Nanobody design against a cyanobacterial plasmid stabilization protein

Target, a plasmid stabilization protein from Cyanobacteriota (possibly one domain of it): MNTQYLPSFIKDLKALKSTPVFEPIQALVFAEIPNITKFEDIANLKKLKGYENAYRIRLGDYRIGVVFDG

Starting nanobody, numbered sequentially along the chain: QVQLVESGGGLVQAGGSLRLSCAASRRSFTYYNAAWFRQAPGKEREFVAKINSDGSSTTYGDSVKGRFTISRDNAEYLVYLQMDSLKPEDTAVYYCAAGTVLSRRNFARNYKYWGQGTQVTVSS

Co-folded model of the target and the binder:
């Protein structure tokens, strides 16, 4: 799966560098999501109401926003 | 970055019980979903059980449902597999796995981190 990352996301991620959640977010967005064949197989994904193609993935107390355009 | 080490394997008679442990090297492990897979000689790696990061959801392979229980202790960075009513068919190397994506599919490729495995042998 092809992935792209907003500059604002990269900035927010860098701000988490000293936290325990930093490495899990990197694993999720840079390793695991790109390796998924079908977007709909992601079980910890929730569609955001009122938005087309917008979703969130929960990781502990953090939520990562994702836009999926097929 | 997360290292997983399985322990608790060994030889046990059919009908017996065994508890496997998976120890993680990092406190970040509490963000990971965990699973057990097993592989018998000459066979593909088989899904056994999975548990989400906070322990609130578990799923089992059909061949072990009702006999095996997965659990976790996030304070100690441990995942367990309690194996009861063991059969010779349960003989395999058991692997602990971890990933942040919780997939509706139970494929090994869905997990980023893997332990080196622990041997379980069930004699008749």
């Amino acid at each position: 799966m092809n992935t792209q990352y907003l500059p604002s996301f990269i900035k927010d991620l860098k701000a988490l560098k000293s936290t325990p959640v930093f490495e899990p977010i990197q694993a999720l967005v840079f390793a695991e999501i790109p390796n998924i064949t079908k977007f709909e197989d992601i079980a910890n994904l929730k569609k955001l109401k009122g938005y087309e193609n917008a979703y969130r993935i929960r990781l502990g107390d953090y939520r990562i926003g994702v836009v999926f355009d097929g | 970055q997360v290292q997983l080490v399985e322990s608790g394997g060994g030889l046990v008679q059919a009908g017996g019980s065994l508890r496997l442990s998976c120890a993680a090297s990092r406190r970040s492990f509490t963000y990971y979903n965990a699973a057990w897979f097993r592989q018998a000689p000459g066979k593909e790696r088989e899904f056994v059980a999975k548990i989400n990061s906070d322990g609130s959801s578990t799923t089992y392979g059909d061949s072990v449902k009702g006999r095996f229980t997965i659990s976790r202790d996030n304070a100690e960075y441990l995942v367990y597999l309690q194996m009861d009513s063991l059969k010779p068919e349960d003989t395999a190397v058991y692997y602990c796995a971890a990933g942040t994506v919780l997939s509706r599919r139970n494929f090994a490729r869905n997990y980023k981190y893997w332990g080196q495995g622990t041997q379980v042998t069930v004699s008749s």

All structures and outcomes here are computed predictions, not laboratory measurements.

1. The Y31S/Y113K variant is predicted to be a weaker binder than the starting design. The binder's Tyr31, in CDR1, normally lies against target Pro20, Val21, Pro24, Leu59 and Gly60, and its Tyr113, in CDR3, hydrogen-bonds to target Glu23. The variant cannot be placed reliably, so its contacts are unknown. Serine is probably too small to cover that largely nonpolar patch.

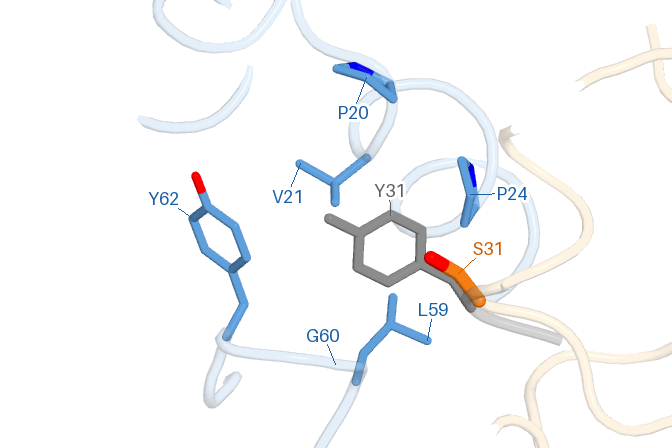
Y31S near target Pro20, Val21, Pro24 and Leu59, with the old side chain gray, the new one orange and target residues blue. These views use one predicted model apiece and draw its polar contacts as dashes; the text follows the consensus of the predictions, so the two can differ.

2. The Y31K/G99N variant shows much poorer predicted binding than the starting design. Lysine replaces the binder's Tyr31 ring with a flexible, charged chain, while asparagine adds a side chain in CDR3 where glycine only grazes target Glu32. Again no dependable pose emerges. Losing the ring is a plausible cause, though neither mutation is tested alone.

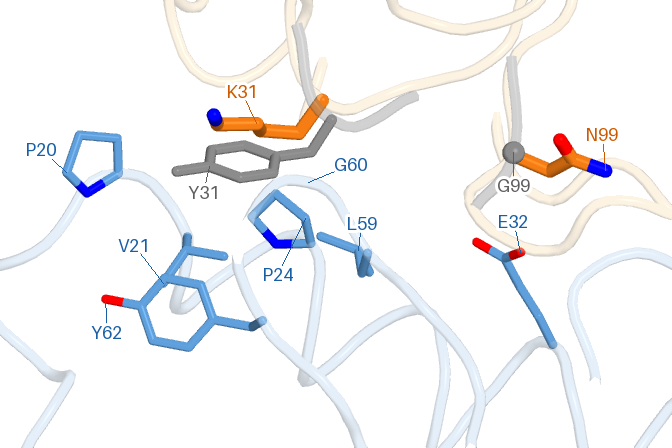
Y31K and G99N with target Pro20, Val21, Pro24, Glu32 and Leu59.

3. With S53D, G99N and V101L, predicted target engagement improves over the starting design. In the binder's CDR2, Asp53 forms a salt bridge with target Arg58, where serine had no lasting contact. Binder Asn99 hydrogen-bonds to target Glu32. Binder Leu101 keeps valine's contacts with target Glu32, Ile36 and Ile42 and also reaches Leu28 and Ile57, apparently filling a hydrophobic pocket more fully. Some neighbouring contacts lapse, including the hydrogen bond from binder Arg109 to target Thr37. The mutations share the credit and are all carried forward.

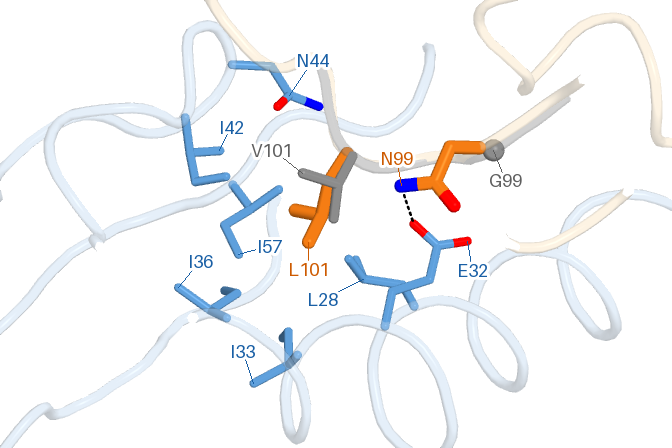
V101L and G99N with target Leu28, Glu32, Ile36, Ile42 and Ile57.

4. The T100V/R104D variant is predicted to bind about as well as the best design so far, and is not kept. Binder Val100 gives up threonine's side-chain hydrogen bond to target Glu32 but adds packing on Leu28. Binder Asp104 loses arginine's hydrogen bonds to the backbone of target Glu40 and Ile42 and its contact with Ala43, yet retains the backbone pairing with Asp41. Either these side-chain bonds matter little or the changes offset each other.

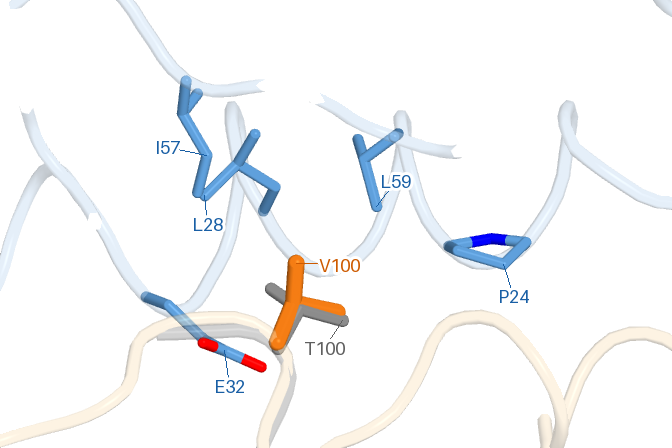
T100V with target Pro24, Leu28, Glu32, Ile57 and Leu59.

5. The N99G/S103T variant shows essentially unchanged predicted binding and is set aside. Returning binder position 99 to glycine removes the hydrogen bond to target Glu32. Binder Thr103 only brushes target Ile36, Asp41 and Ala43, little more than serine managed. This suggests that Asn99 is not the main source of the gain in trial 3.

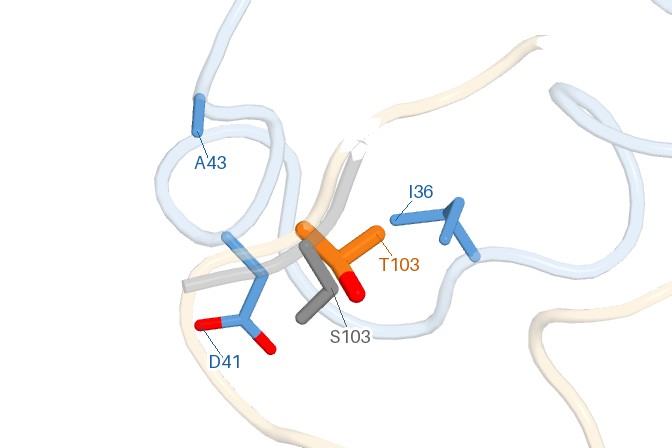
S103T with target Ile36, Asp41 and Ala43.

6. S28I, R104L and Y113F together reduce predicted engagement relative to the best design so far. In CDR1, binder Ile28 trades serine's hydrogen bond to target Glu23 for packing, and binder Tyr32 also loses its bond to Glu23. Binder Leu104 cannot make arginine's side-chain hydrogen bonds, and Phe113 loses tyrosine's contact with target Ala27. New polar contacts, including a salt bridge from binder Arg26 to target Glu23, apparently do not compensate.

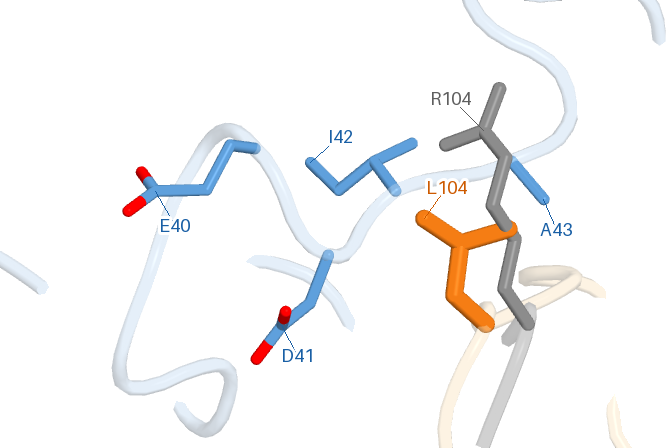
R104L with target Glu40, Asp41, Ile42 and Ala43.

7. The Y31N/Y32N/N99D variant is predicted to be a far weaker binder than the best design so far. It removes the CDR1 rings that rest on target Pro24, including the Tyr32 that hydrogen-bonds to target Glu23. It also puts a negative charge at a position that borders target Glu32. Lost packing and charge repulsion could both contribute, but there is no trustworthy pose to confirm either.

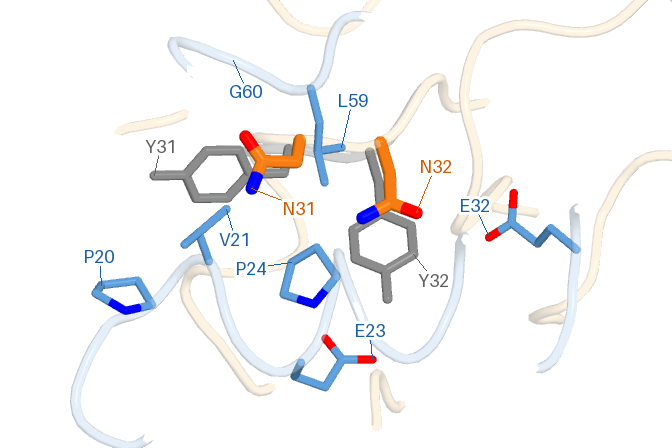
Y31N and Y32N, laid onto the earlier design's pose, with target Pro20, Val21, Glu23, Pro24 and Leu59.

8. The S103M/K112N variant shows better predicted binding and becomes the best design so far. Binder Met103 packs against target Ile36, Asp41 and Ile42, where serine hardly reached Asp41. Its long, nonpolar chain seems well suited to those isoleucines, although binder Leu101 gives up its own contact with Ile36. Binder Asn112 rests on target Glu32 and hydrogen-bonds to Asn35, whereas lysine only skimmed Ala31. Either mutation, or both, may account for the gain.

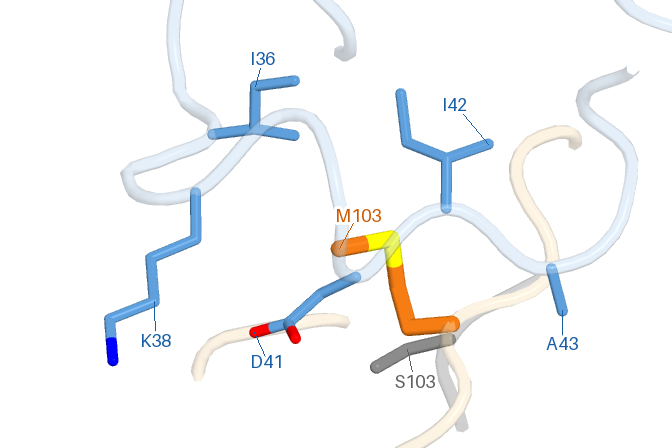
S103M with target Ile36, Lys38, Asp41, Ile42 and Ala43.

9. With L101Y and N112G, predicted engagement falls far below that of the best design so far. Binder Tyr101 still meets target Leu28 and Ile42 and picks up Ile36, but it loses Ile33, Ile57 and the backbone hydrogen bond to Glu32. The rigid, polar-tipped ring probably fits the pocket poorly. Binder Gly112 loses asparagine's contacts, and the bonds from binder Asn99 to target Glu32 and from binder Arg105 to target Asp41 also disappear.

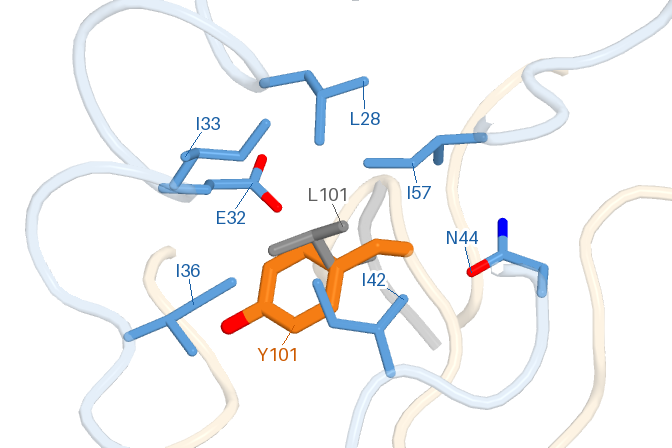
L101Y with target Leu28, Glu32, Ile33, Ile36, Ile42 and Ile57.

10. The D53E/L101Y variant is predicted to be a much weaker binder than the best design so far. Binder Glu53 preserves the salt bridge to target Arg58, while Tyr101 loses the same contacts as in trial 9. Nearby, binder Asn99 and Asn112 lose their hydrogen bonds to target Glu32 and Asn35. With the salt bridge intact, tyrosine is the likelier cause.

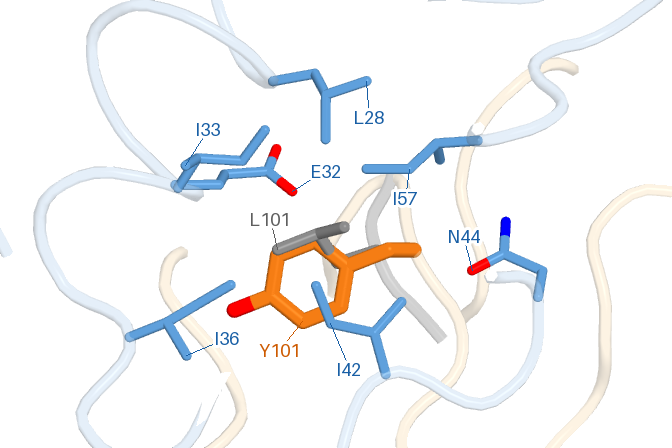
L101Y among target Leu28, Ile33, Ile36, Ile42, Asn44 and Ile57.

11. The S28I/N112K variant shows poorer predicted binding than the best design so far. Binder Lys112 only grazes target Ala31 and Glu32 and makes no hydrogen bond to Asn35. Binder Ile28 keeps the contact with target Pro24 but cannot hydrogen-bond to Glu23. As in trial 6, binder Tyr32 loses its bond to that glutamate while Arg26 gains a salt bridge, suggesting that isoleucine rearranges how CDR1 meets the target.

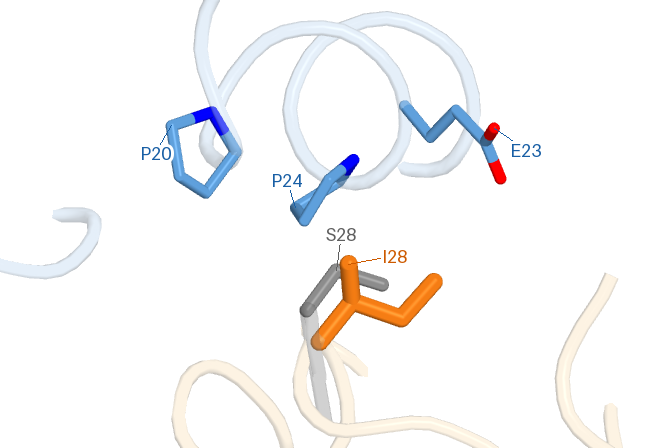
S28I with target Pro20, Glu23 and Pro24.

12. Y31F, D53M and R104G sharply reduce predicted engagement relative to the best design so far. Binder Phe31 touches the same target residues as tyrosine, so the contacts reveal no cost for the missing hydroxyl. Binder Met53 exchanges the salt bridge to target Arg58 for packing on Leu59. Binder Gly104 retains only the backbone pairing with target Asp41, and neighbouring Arg105 loses its salt bridge to that residue. The lost salt bridges and a more flexible CDR3 are plausible causes.

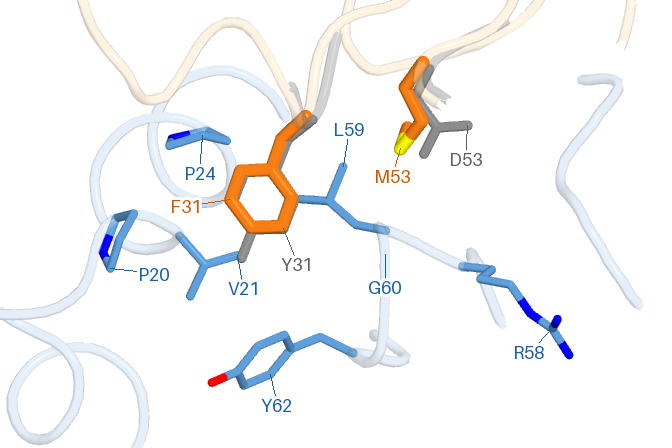
Y31F and D53M with target Pro20, Val21, Pro24, Arg58 and Leu59.

13. The L101R/R104P variant is predicted to be a far weaker binder than the best design so far. No reliable pose is found, so the explanation rests on chemistry. Arginine brings a charge to the hydrophobic pocket that binder Leu101 occupies. Proline has no backbone NH and restricts the loop where binder Arg104 pairs with target Asp41.

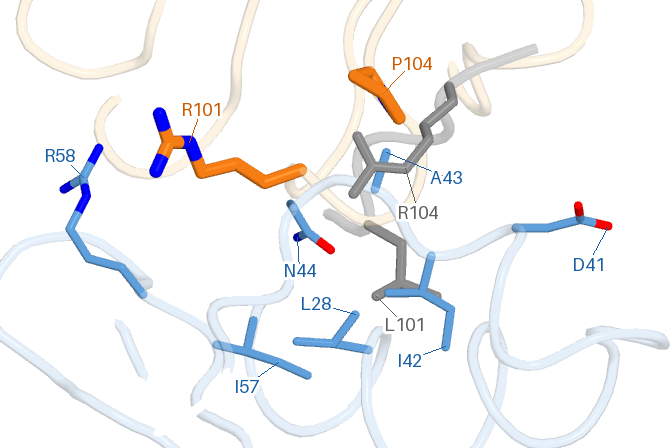
L101R and R104P with target Leu28, Asp41, Ile42, Ala43 and Ile57.

14. The L102V/Y113K variant shows better predicted binding, and both mutations are carried forward. Binder Val102 keeps leucine's packing and backbone hydrogen bonds with target Ala43 and Asn44. Binder Lys113 replaces tyrosine's packing on target Ala27 and Glu32 with a salt bridge to Glu23. Binder Arg109 gains a backbone hydrogen bond to target Asn35, while Ser28 and Asn99 lose their bonds to target Glu23 and Glu32. The new charge pair may drive the gain, which would point to Y31S as the liability in trial 1.

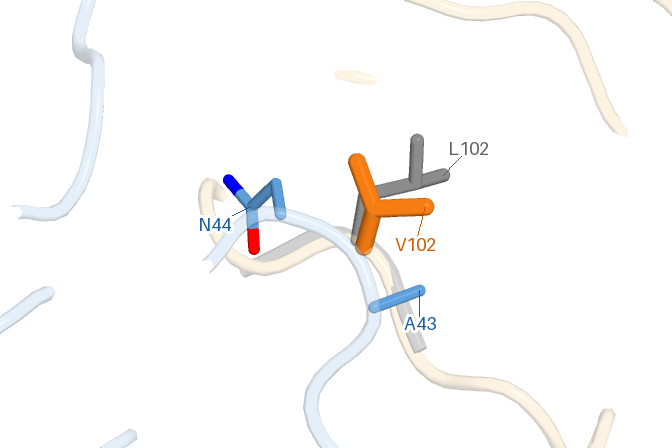
L102V with target Ala43 and Asn44.

15. With M103K and R109Q, predicted engagement drops below that of the best design so far. Binder Lys103 still touches target Asp41 but loses Ile42, consistent with a site that prefers nonpolar bulk. Binder Gln109 holds none of arginine's hydrogen bonds to target Asn35. Either loss could explain the decline.

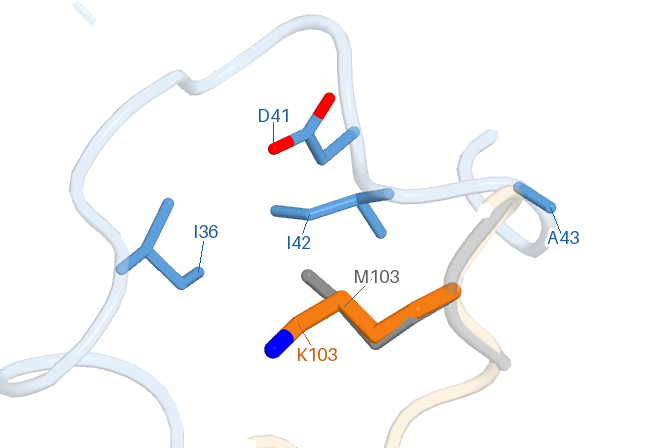
M103K with target Ile36, Asp41, Ile42 and Ala43.

16. The Y31I/D53E/R105N variant is predicted to be a much weaker binder than the best design so far, and its pose is uncertain. Isoleucine is hydrophobic but lacks the flat face of binder Tyr31, and asparagine lacks the charge with which binder Arg105 pairs with target Asp41. Binder Glu53 can still reach target Arg58 in trial 10, making it the less likely cause.

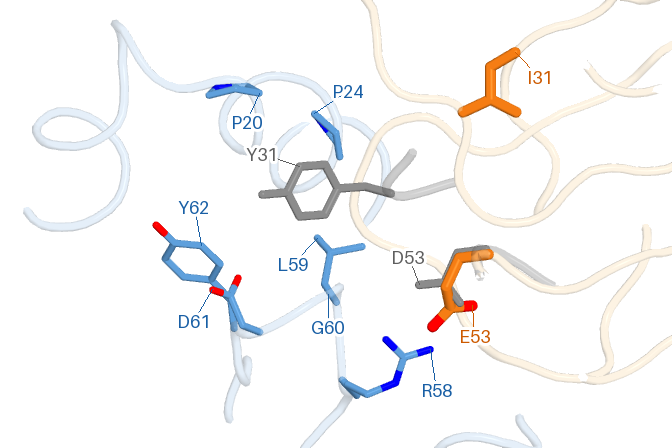
Y31I and D53E, laid onto the earlier design's pose, with target Pro20, Pro24, Arg58 and Leu59.

17. The Y31L/N99K/M103H variant shows far poorer predicted binding than the best design so far. Binder Leu31 touches target Val21 and Pro24 but misses Pro20, Leu59 and Gly60. Binder Lys99, like the asparagine it replaces, only grazes target Glu32 and forms no salt bridge. Binder His103 keeps target Ile42 but loses Asp41, and binder Arg109 loses its bonds to target Asn35. Poorer coverage at position 31 probably contributes.

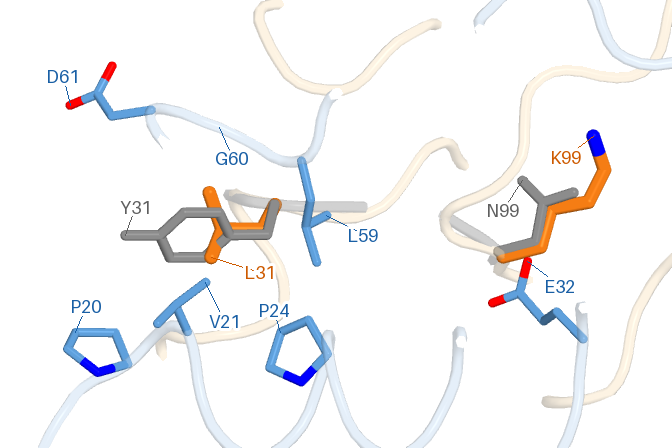
Y31L and N99K with target Pro20, Val21, Pro24, Glu32 and Leu59.

The best design overall comes from trial 14 and carries S53D, G99N, V101L, L102V, S103M, K112N and Y113K. It has a confidently modelled interface and is predicted to bind far better than the starting design.

Final sequence: QVQLVESGGGLVQAGGSLRLSCAASRRSFTYYNAAWFRQAPGKEREFVAKINDDGSSTTYGDSVKGRFTISRDNAEYLVYLQMDSLKPEDTAVYYCAANTLVMRRNFARNYNKWGQGTQVTVSS

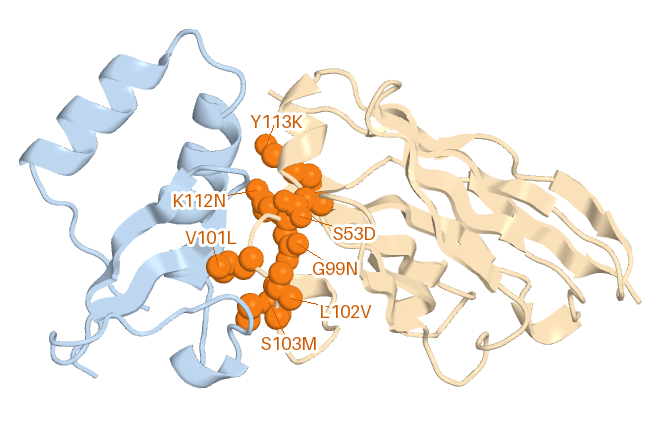
The final complex, with the target pale blue, the binder pale orange and side chains that differ from the start as orange spheres.

The predictions favor a binder that covers the target's hydrophobic patches. Binder position 31 is best left as tyrosine over target Pro20, Val21, Pro24, Leu59 and Gly60: every variant replacing it fares worse, though always alongside other mutations. Position 101 suits leucine in the pocket lined by target Leu28, Ile36, Ile42 and Ile57, with methionine at 103 covering Ile42. The binder backbone at 100 to 102 and 104 hydrogen-bonds to target Glu32, Ala43 and Asp41, and appears to allow some side-chain variation at 100, 102 and 104.

Around these patches, the predictions favor complementary polar groups: binder Asp53 for target Arg58, Arg105 for Asp41, Lys113 and Tyr32 for Glu23, and Arg109 for Asn35. Asparagine is the preferred residue at binder position 112, while Asn99 seems dispensable. They disfavor designs with a non-aromatic residue at 31, tyrosine or arginine at 101, isoleucine at 28, lysine at 103, or glycine or proline at 104.